# Mutating a minibinder against a DUF3820 family protein

The target was a DUF3820 family protein from the PVC group.

Target sequence: MEDTPERALARTLVEIARMHMPFGKFGPRSFPPRGIPIYDLPYEYLAYFERKGFPSGRLGELLRFIYLAKRDGADGMFDPLRARAGGRTSLRQPKQRRWAFDGDDCEQKEKDS

Starting binder sequence: GSEEERLVEELARYVRELAKRNPAVARLVENAPEIAAGTPGETIEAYYNPNSPVYRRGKRAVEEPERDPEEQ

All structures and binding outcomes here were computed predictions, not measurements.

## Trial 1: Val15Ile/Pro33His

Val15Ile/Pro33His, in binder helices 1 and 2, was predicted to favor binding and became the working design. Ile15 traded target Met77 for Ala10 and Leu13. Where Pro33 had only grazed target Ala8, His33 lay against Pro5 and Ala8 and hydrogen-bonded to the Asp3 backbone. Either larger side chain could have supplied the gain.

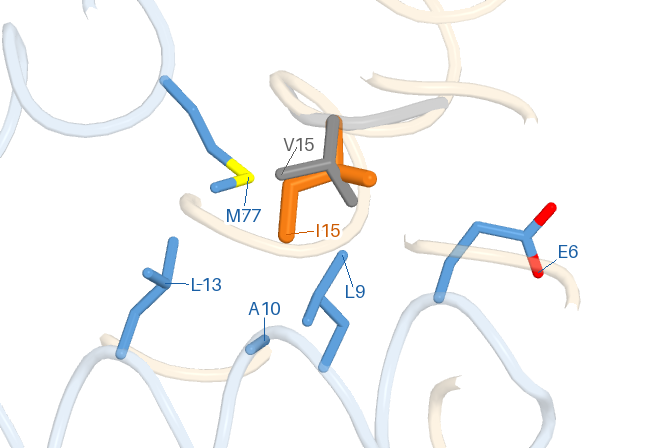
Val15Ile, with the old side chain gray, the new one orange, and target residues including Ala10, Leu13 and Met77 blue. Throughout, dashed lines are the polar contacts of just the one model drawn; only those that persist from model to model count as bonds in the text.

## Trial 2: Glu4Asp

Compared with the working design, Glu4Asp was predicted to preserve affinity and was not adopted. The shorter helix 1 side chain lost target Val14 but kept its salt bridge to Arg18, suggesting that charge mattered more than reach.

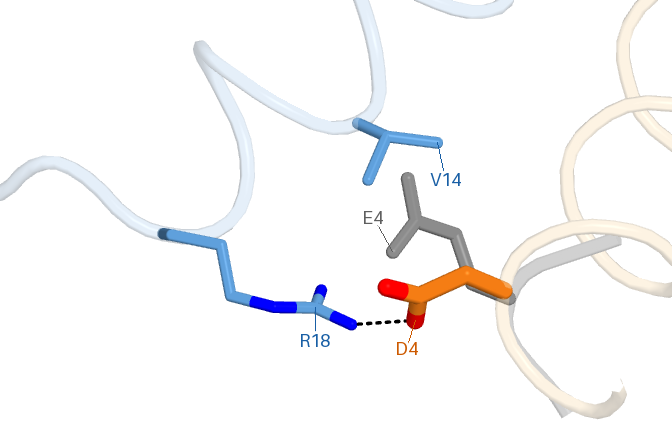
Glu4Asp beside target Val14 and Arg18.

## Trial 3: Pro65Phe

Pro65Phe improved modelled target engagement and was kept. Proline in helix 4 had scarcely reached target Tyr48, whereas phenylalanine nestled against Tyr48, Phe49 and Lys52. Its ring probably helped by covering this aromatic patch.

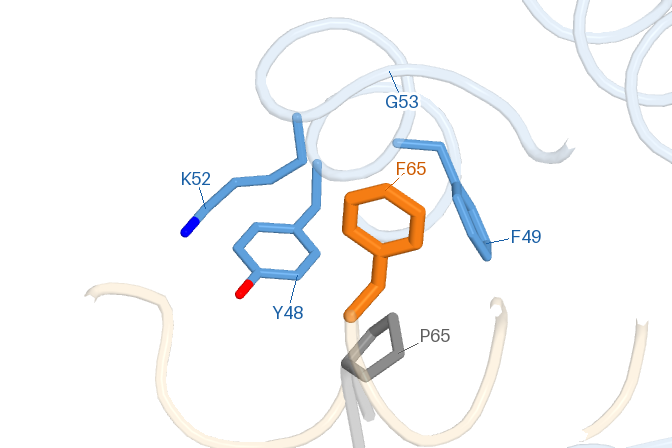
Pro65Phe with target Tyr48, Phe49 and Lys52.

## Trial 4: Ile44Pro

Ile44Pro left predicted affinity at baseline, so the working design stood. Proline gave up target Glu15 but retained Arg18 and Met19. The position lay early in helix 3, where proline's inability to donate a backbone hydrogen bond plausibly cost little.

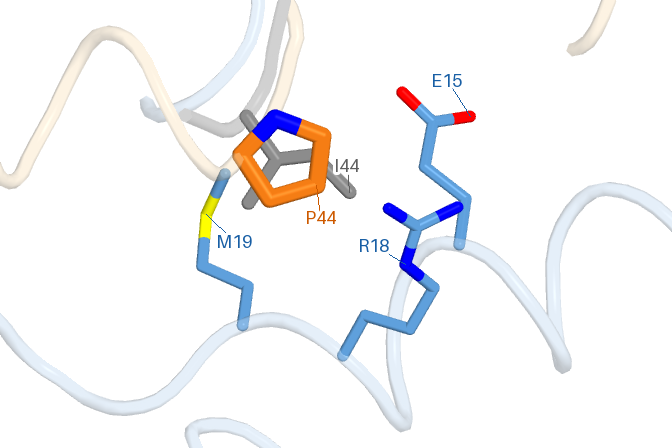
Ile44Pro near target Glu15, Arg18 and Met19.

## Trial 5: Leu28Phe

Leu28Phe, in helix 2, had a neutral influence on predicted binding and was set aside. The ring kept leucine's contacts with target Phe65, Ala69 and Met77 and added Leu68 and Ala74. This hydrophobic surface apparently accommodated either size.

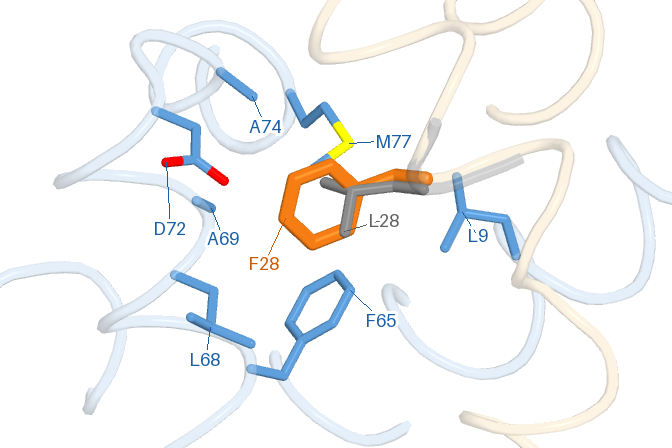
Leu28Phe among target Phe65, Leu68, Ala69, Ala74 and Met77.

## Trial 6: Glu10Gln/Ala32Arg

Glu10Gln/Ala32Arg was predicted to maintain affinity, leaving the working design unchanged. Neither residue at binder position 10 made lasting contact. In helix 2, Arg32 stayed against target Pro5 and exchanged Leu9 for Ala8, finding no salt bridge for its new charge.

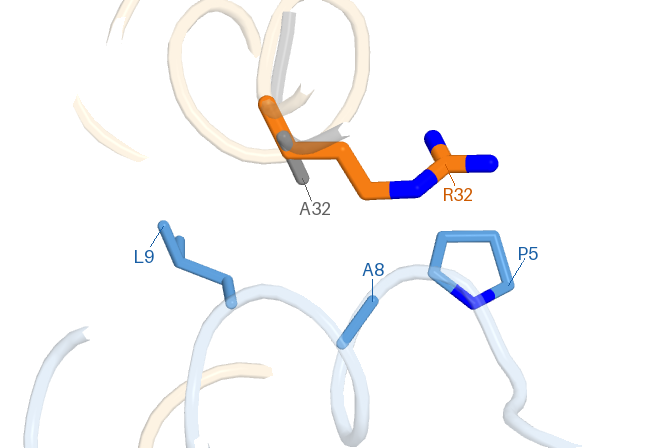
Ala32Arg beside target Pro5, Ala8 and Leu9.

## Trial 7: Ile15Leu

With Ile15Leu, modelled engagement was comparable to that of the working design, which stayed in place. Leucine retained target Leu9, Ala10 and Leu13 and also reached Met77, but both isomers seemed to suit this nonpolar patch.

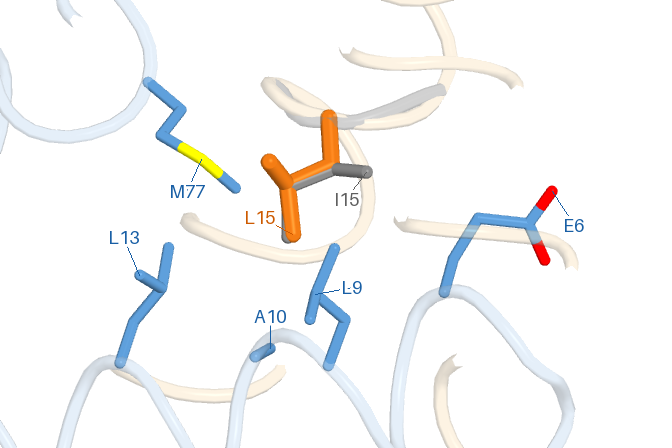
Ile15Leu with target Leu9, Ala10, Leu13 and Met77.

## Trial 8: Ile15Leu/Leu28Phe/Thr39Ile/Ile44Pro

Ile15Leu/Leu28Phe/Thr39Ile/Ile44Pro raised predicted affinity over the working design, and all four mutations were carried forward. Binder Leu15, Phe28 and Pro44 repeated the contacts they had made singly. In the loop after helix 2, Ile39 replaced threonine's hydrogen bonds to target Glu61 with packing across Gly57, Arg58 and Glu61.

The other three mutations had each been neutral, but Thr39Ile was not tested alone. The gain could have come from it or from small packing improvements adding up.

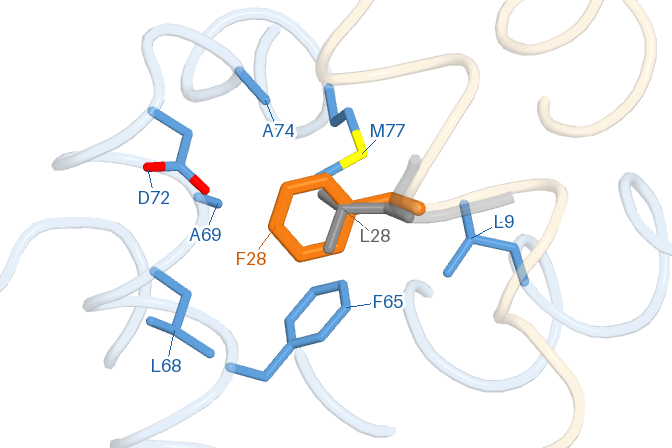
Leu28Phe facing target Phe65, Leu68, Ala69, Ala74 and Met77.

## Trial 9: Ala61Ser

Ala61Ser, in helix 4, disfavored binding in the prediction and was dropped. Both side chains touched target Pro55, so the contacts offered no explanation. A hydroxyl may have been costly to bury against that nonpolar ring.

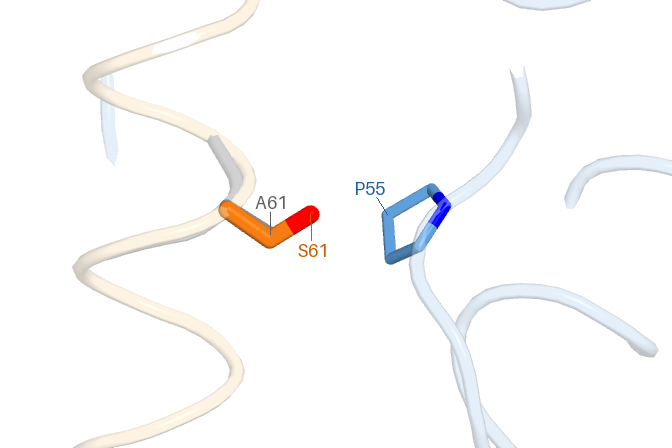
Ala61Ser next to target Pro55.

## Trial 10: Pro40Glu

Pro40Glu was expected to preserve affinity and was not kept. Neither residue at this loop position engaged the target consistently, and a new contact between binder Glu71 and target Tyr48 brought no evident benefit.

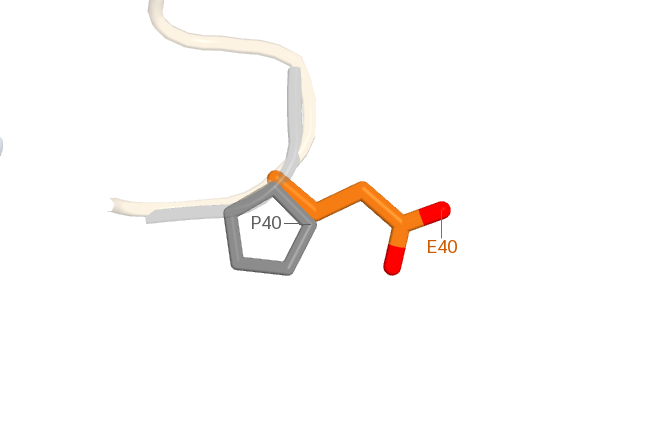
Pro40Glu, with no target residue close enough to draw.

## Trial 11: Ala12Met/Ala24Tyr/His33Thr/Tyr47Thr

Ala12Met/Ala24Tyr/His33Thr/Tyr47Thr sharply reduced modelled engagement and was discarded. Contacts at binder positions 12, 24 and 33 were unchanged. In helix 3, Tyr47 had rested against target Met19, Pro22, Phe23 and Leu59 while hydrogen-bonding to the Arg58 and Leu59 backbone. Threonine kept only the packing against Leu59. Losing tyrosine's ring and reach was the likeliest cause, though no variant isolated it.

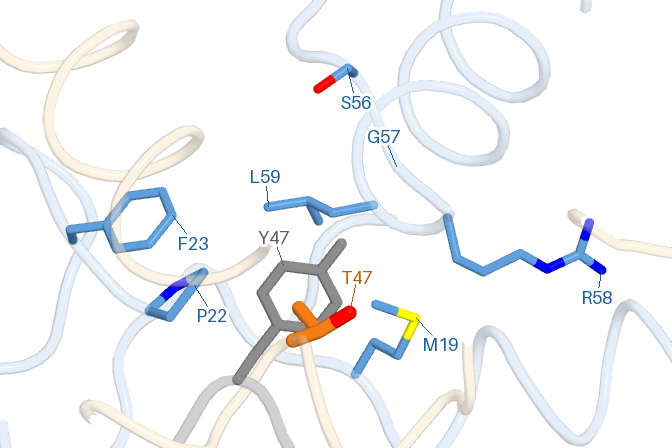
Tyr47Thr among target Met19, Pro22, Phe23, Arg58 and Leu59.

## Trial 12: Val29Ala/Arg57Glu

Against the working design, Val29Ala/Arg57Glu lowered predicted affinity and was rejected. In helix 2, Ala29 kept target Pro5 but lost Glu6. In helix 4, Glu57 hydrogen-bonded to target Ser56, which arginine had only brushed. Lost packing may have outweighed that bond, although the charge reversal could also have hurt.

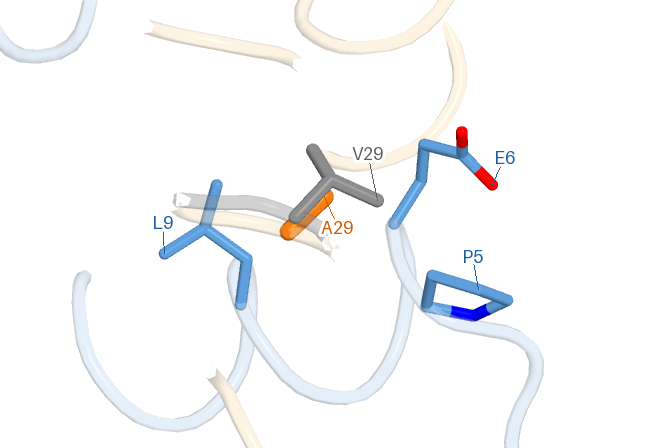
Val29Ala near target Pro5, Glu6 and Leu9.

## Trial 13: Pro44Phe

Pro44Phe, in helix 3, was predicted to strongly disfavor binding and was dropped. Phenylalanine still touched target Arg18 and Met19, but binder Ala37 and Ile39 lost target Arg58, and binder Glu42 lost target Gly57. Since isoleucine and proline had both fitted, the bulkier ring may have displaced the neighboring binder loop.

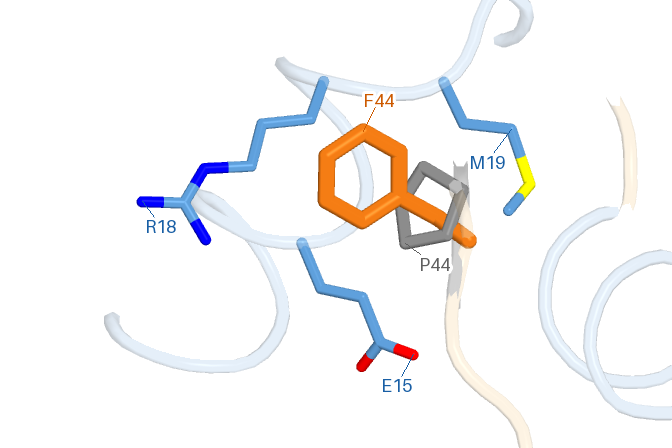
Pro44Phe beside target Glu15, Arg18 and Met19.

## Trial 14: Glu9Asp

Glu9Asp was predicted to match the working design's affinity and was not adopted. In helix 1, aspartate formed a salt bridge with target Arg7, which glutamate had hardly contacted. Competition from water may have left that pairing worth little.

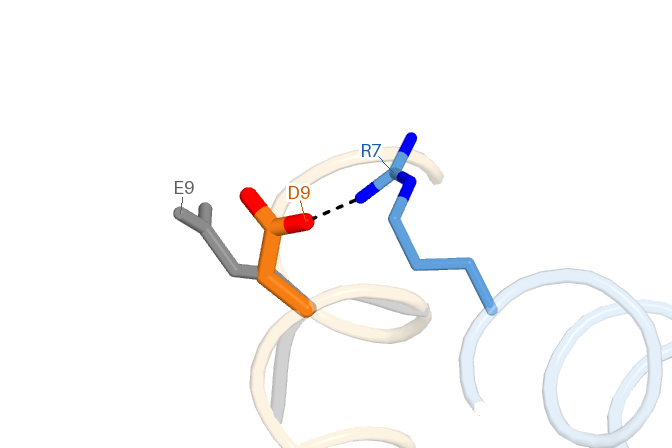
Glu9Asp with target Arg7.

## Trial 15: Leu7Met/Tyr14Glu/Ile39Thr/Lys59Pro

With Leu7Met/Tyr14Glu/Ile39Thr/Lys59Pro, modelled engagement fell far below that of the working design, which was retained. Met7 kept target Val14 and Arg84, but Glu14 lost tyrosine's contact with target Met77 and its hydrogen bond to the Gly76 backbone. Thr39 swapped packing for hydrogen bonds to target Glu61, and Pro59 lost target Phe23.

The binder also shifted on the target. A charge beside a hydrophobic patch and a proline within helix 4 were both plausible causes, but the mutations' effects could not be separated.

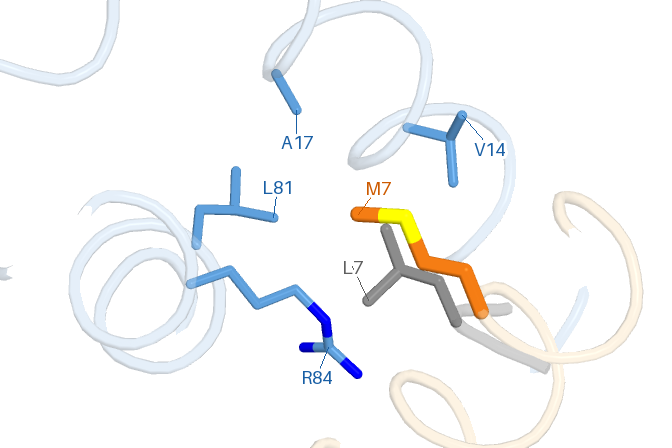
Leu7Met near target Val14, Ala17, Leu81 and Arg84.

## Trial 16: Glu10Gln/Ile35Leu/Glu42Asp/Gln72Arg

Glu10Gln/Ile35Leu/Glu42Asp/Gln72Arg held predicted affinity at baseline and was not carried forward. Leu35 still met target Thr12 and Phe65, and both it and Asp42 kept their hydrogen bonds to target Arg58, as suited conservative swaps. Binder positions 10 and 72 lost only glancing contacts.

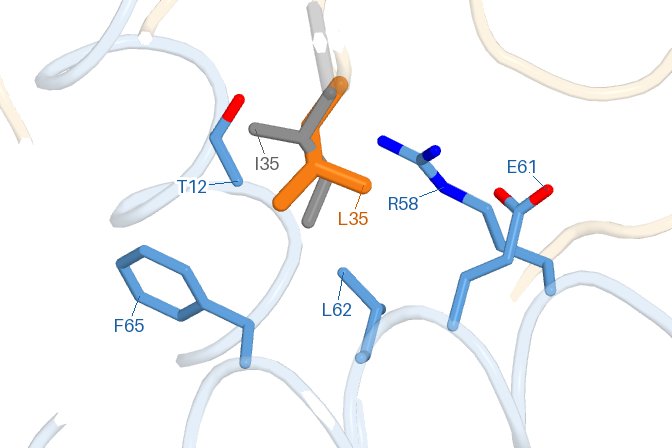
Ile35Leu among target Thr12, Arg58, Leu62 and Phe65.

## Trial 17: Pro69Leu

Pro69Leu, in helix 4, was predicted to favor binding and was kept. Proline had only skimmed target Tyr48, while leucine settled against Tyr45 and Tyr48, and binder Gln72 gained a hydrogen bond to the latter. Binder Phe65 and Asp68 lost contact with target Lys52. Better coverage of the aromatic patch, perhaps with a steadier helix, apparently outweighed that loss.

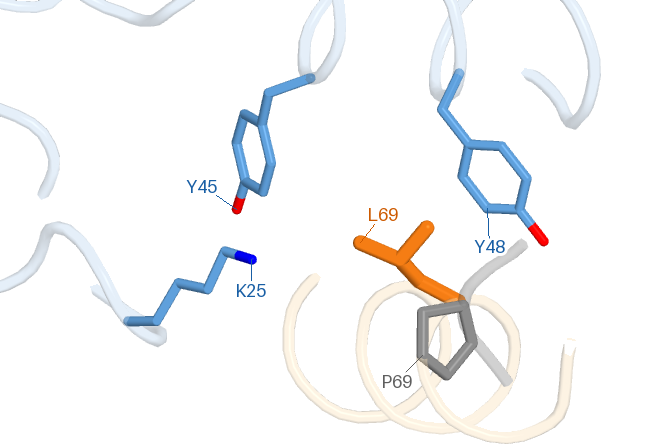
Pro69Leu with target Lys25, Tyr45 and Tyr48.

## The final design and what the target wanted

The best design came from trial 17 and carried Val15Leu/Leu28Phe/Pro33His/Thr39Ile/Ile44Pro/Pro65Phe/Pro69Leu. It was predicted to bind far better than the starting binder, with a confidently modelled interface.

Final binder sequence: GSEEERLVEELARYLRELAKRNPAVARFVENAHEIAAGIPGETPEAYYNPNSPVYRRGKRAVEEFERDLEEQ

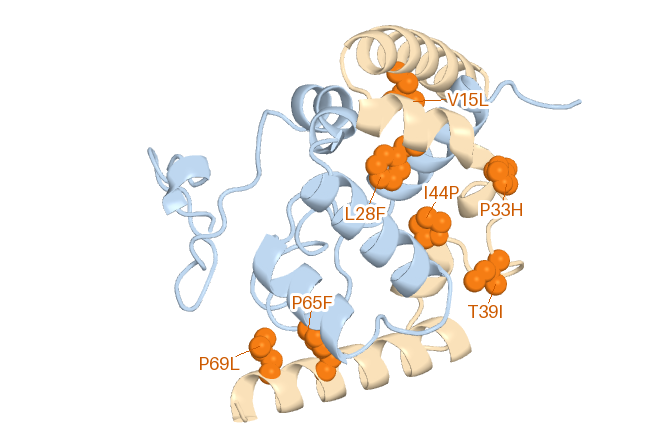
The final complex, with the target pale blue, the binder pale orange and side chains that differ from the start as orange spheres.

The predictions favored broad hydrophobic coverage. Binder Leu11, Tyr14, Leu15, Phe28 and Ile35 covered the target's helical surface around Leu9, Phe65, Met77 and Pro80, with similar nonpolar residues tolerated at positions 15, 28 and 35. Binder Tyr47 bridged the target's Pro22 loop and Leu59, a site that seemed to need both a ring and a hydrogen-bonding tip. The clearest individual gains came from replacing binder prolines 65 and 69 with larger hydrophobic side chains facing target Tyr45, Tyr48 and Phe49.

The predictions also favored alanine over serine at binder position 61, and proline or isoleucine over a bulky aromatic at 44. Less directly, combined mutations argued for keeping Val29 and Ile39, and against shrinking Tyr47, making position 14 acidic or putting proline at 59. Adjusting salt bridges or changing residues that made no lasting contact brought no predicted benefit.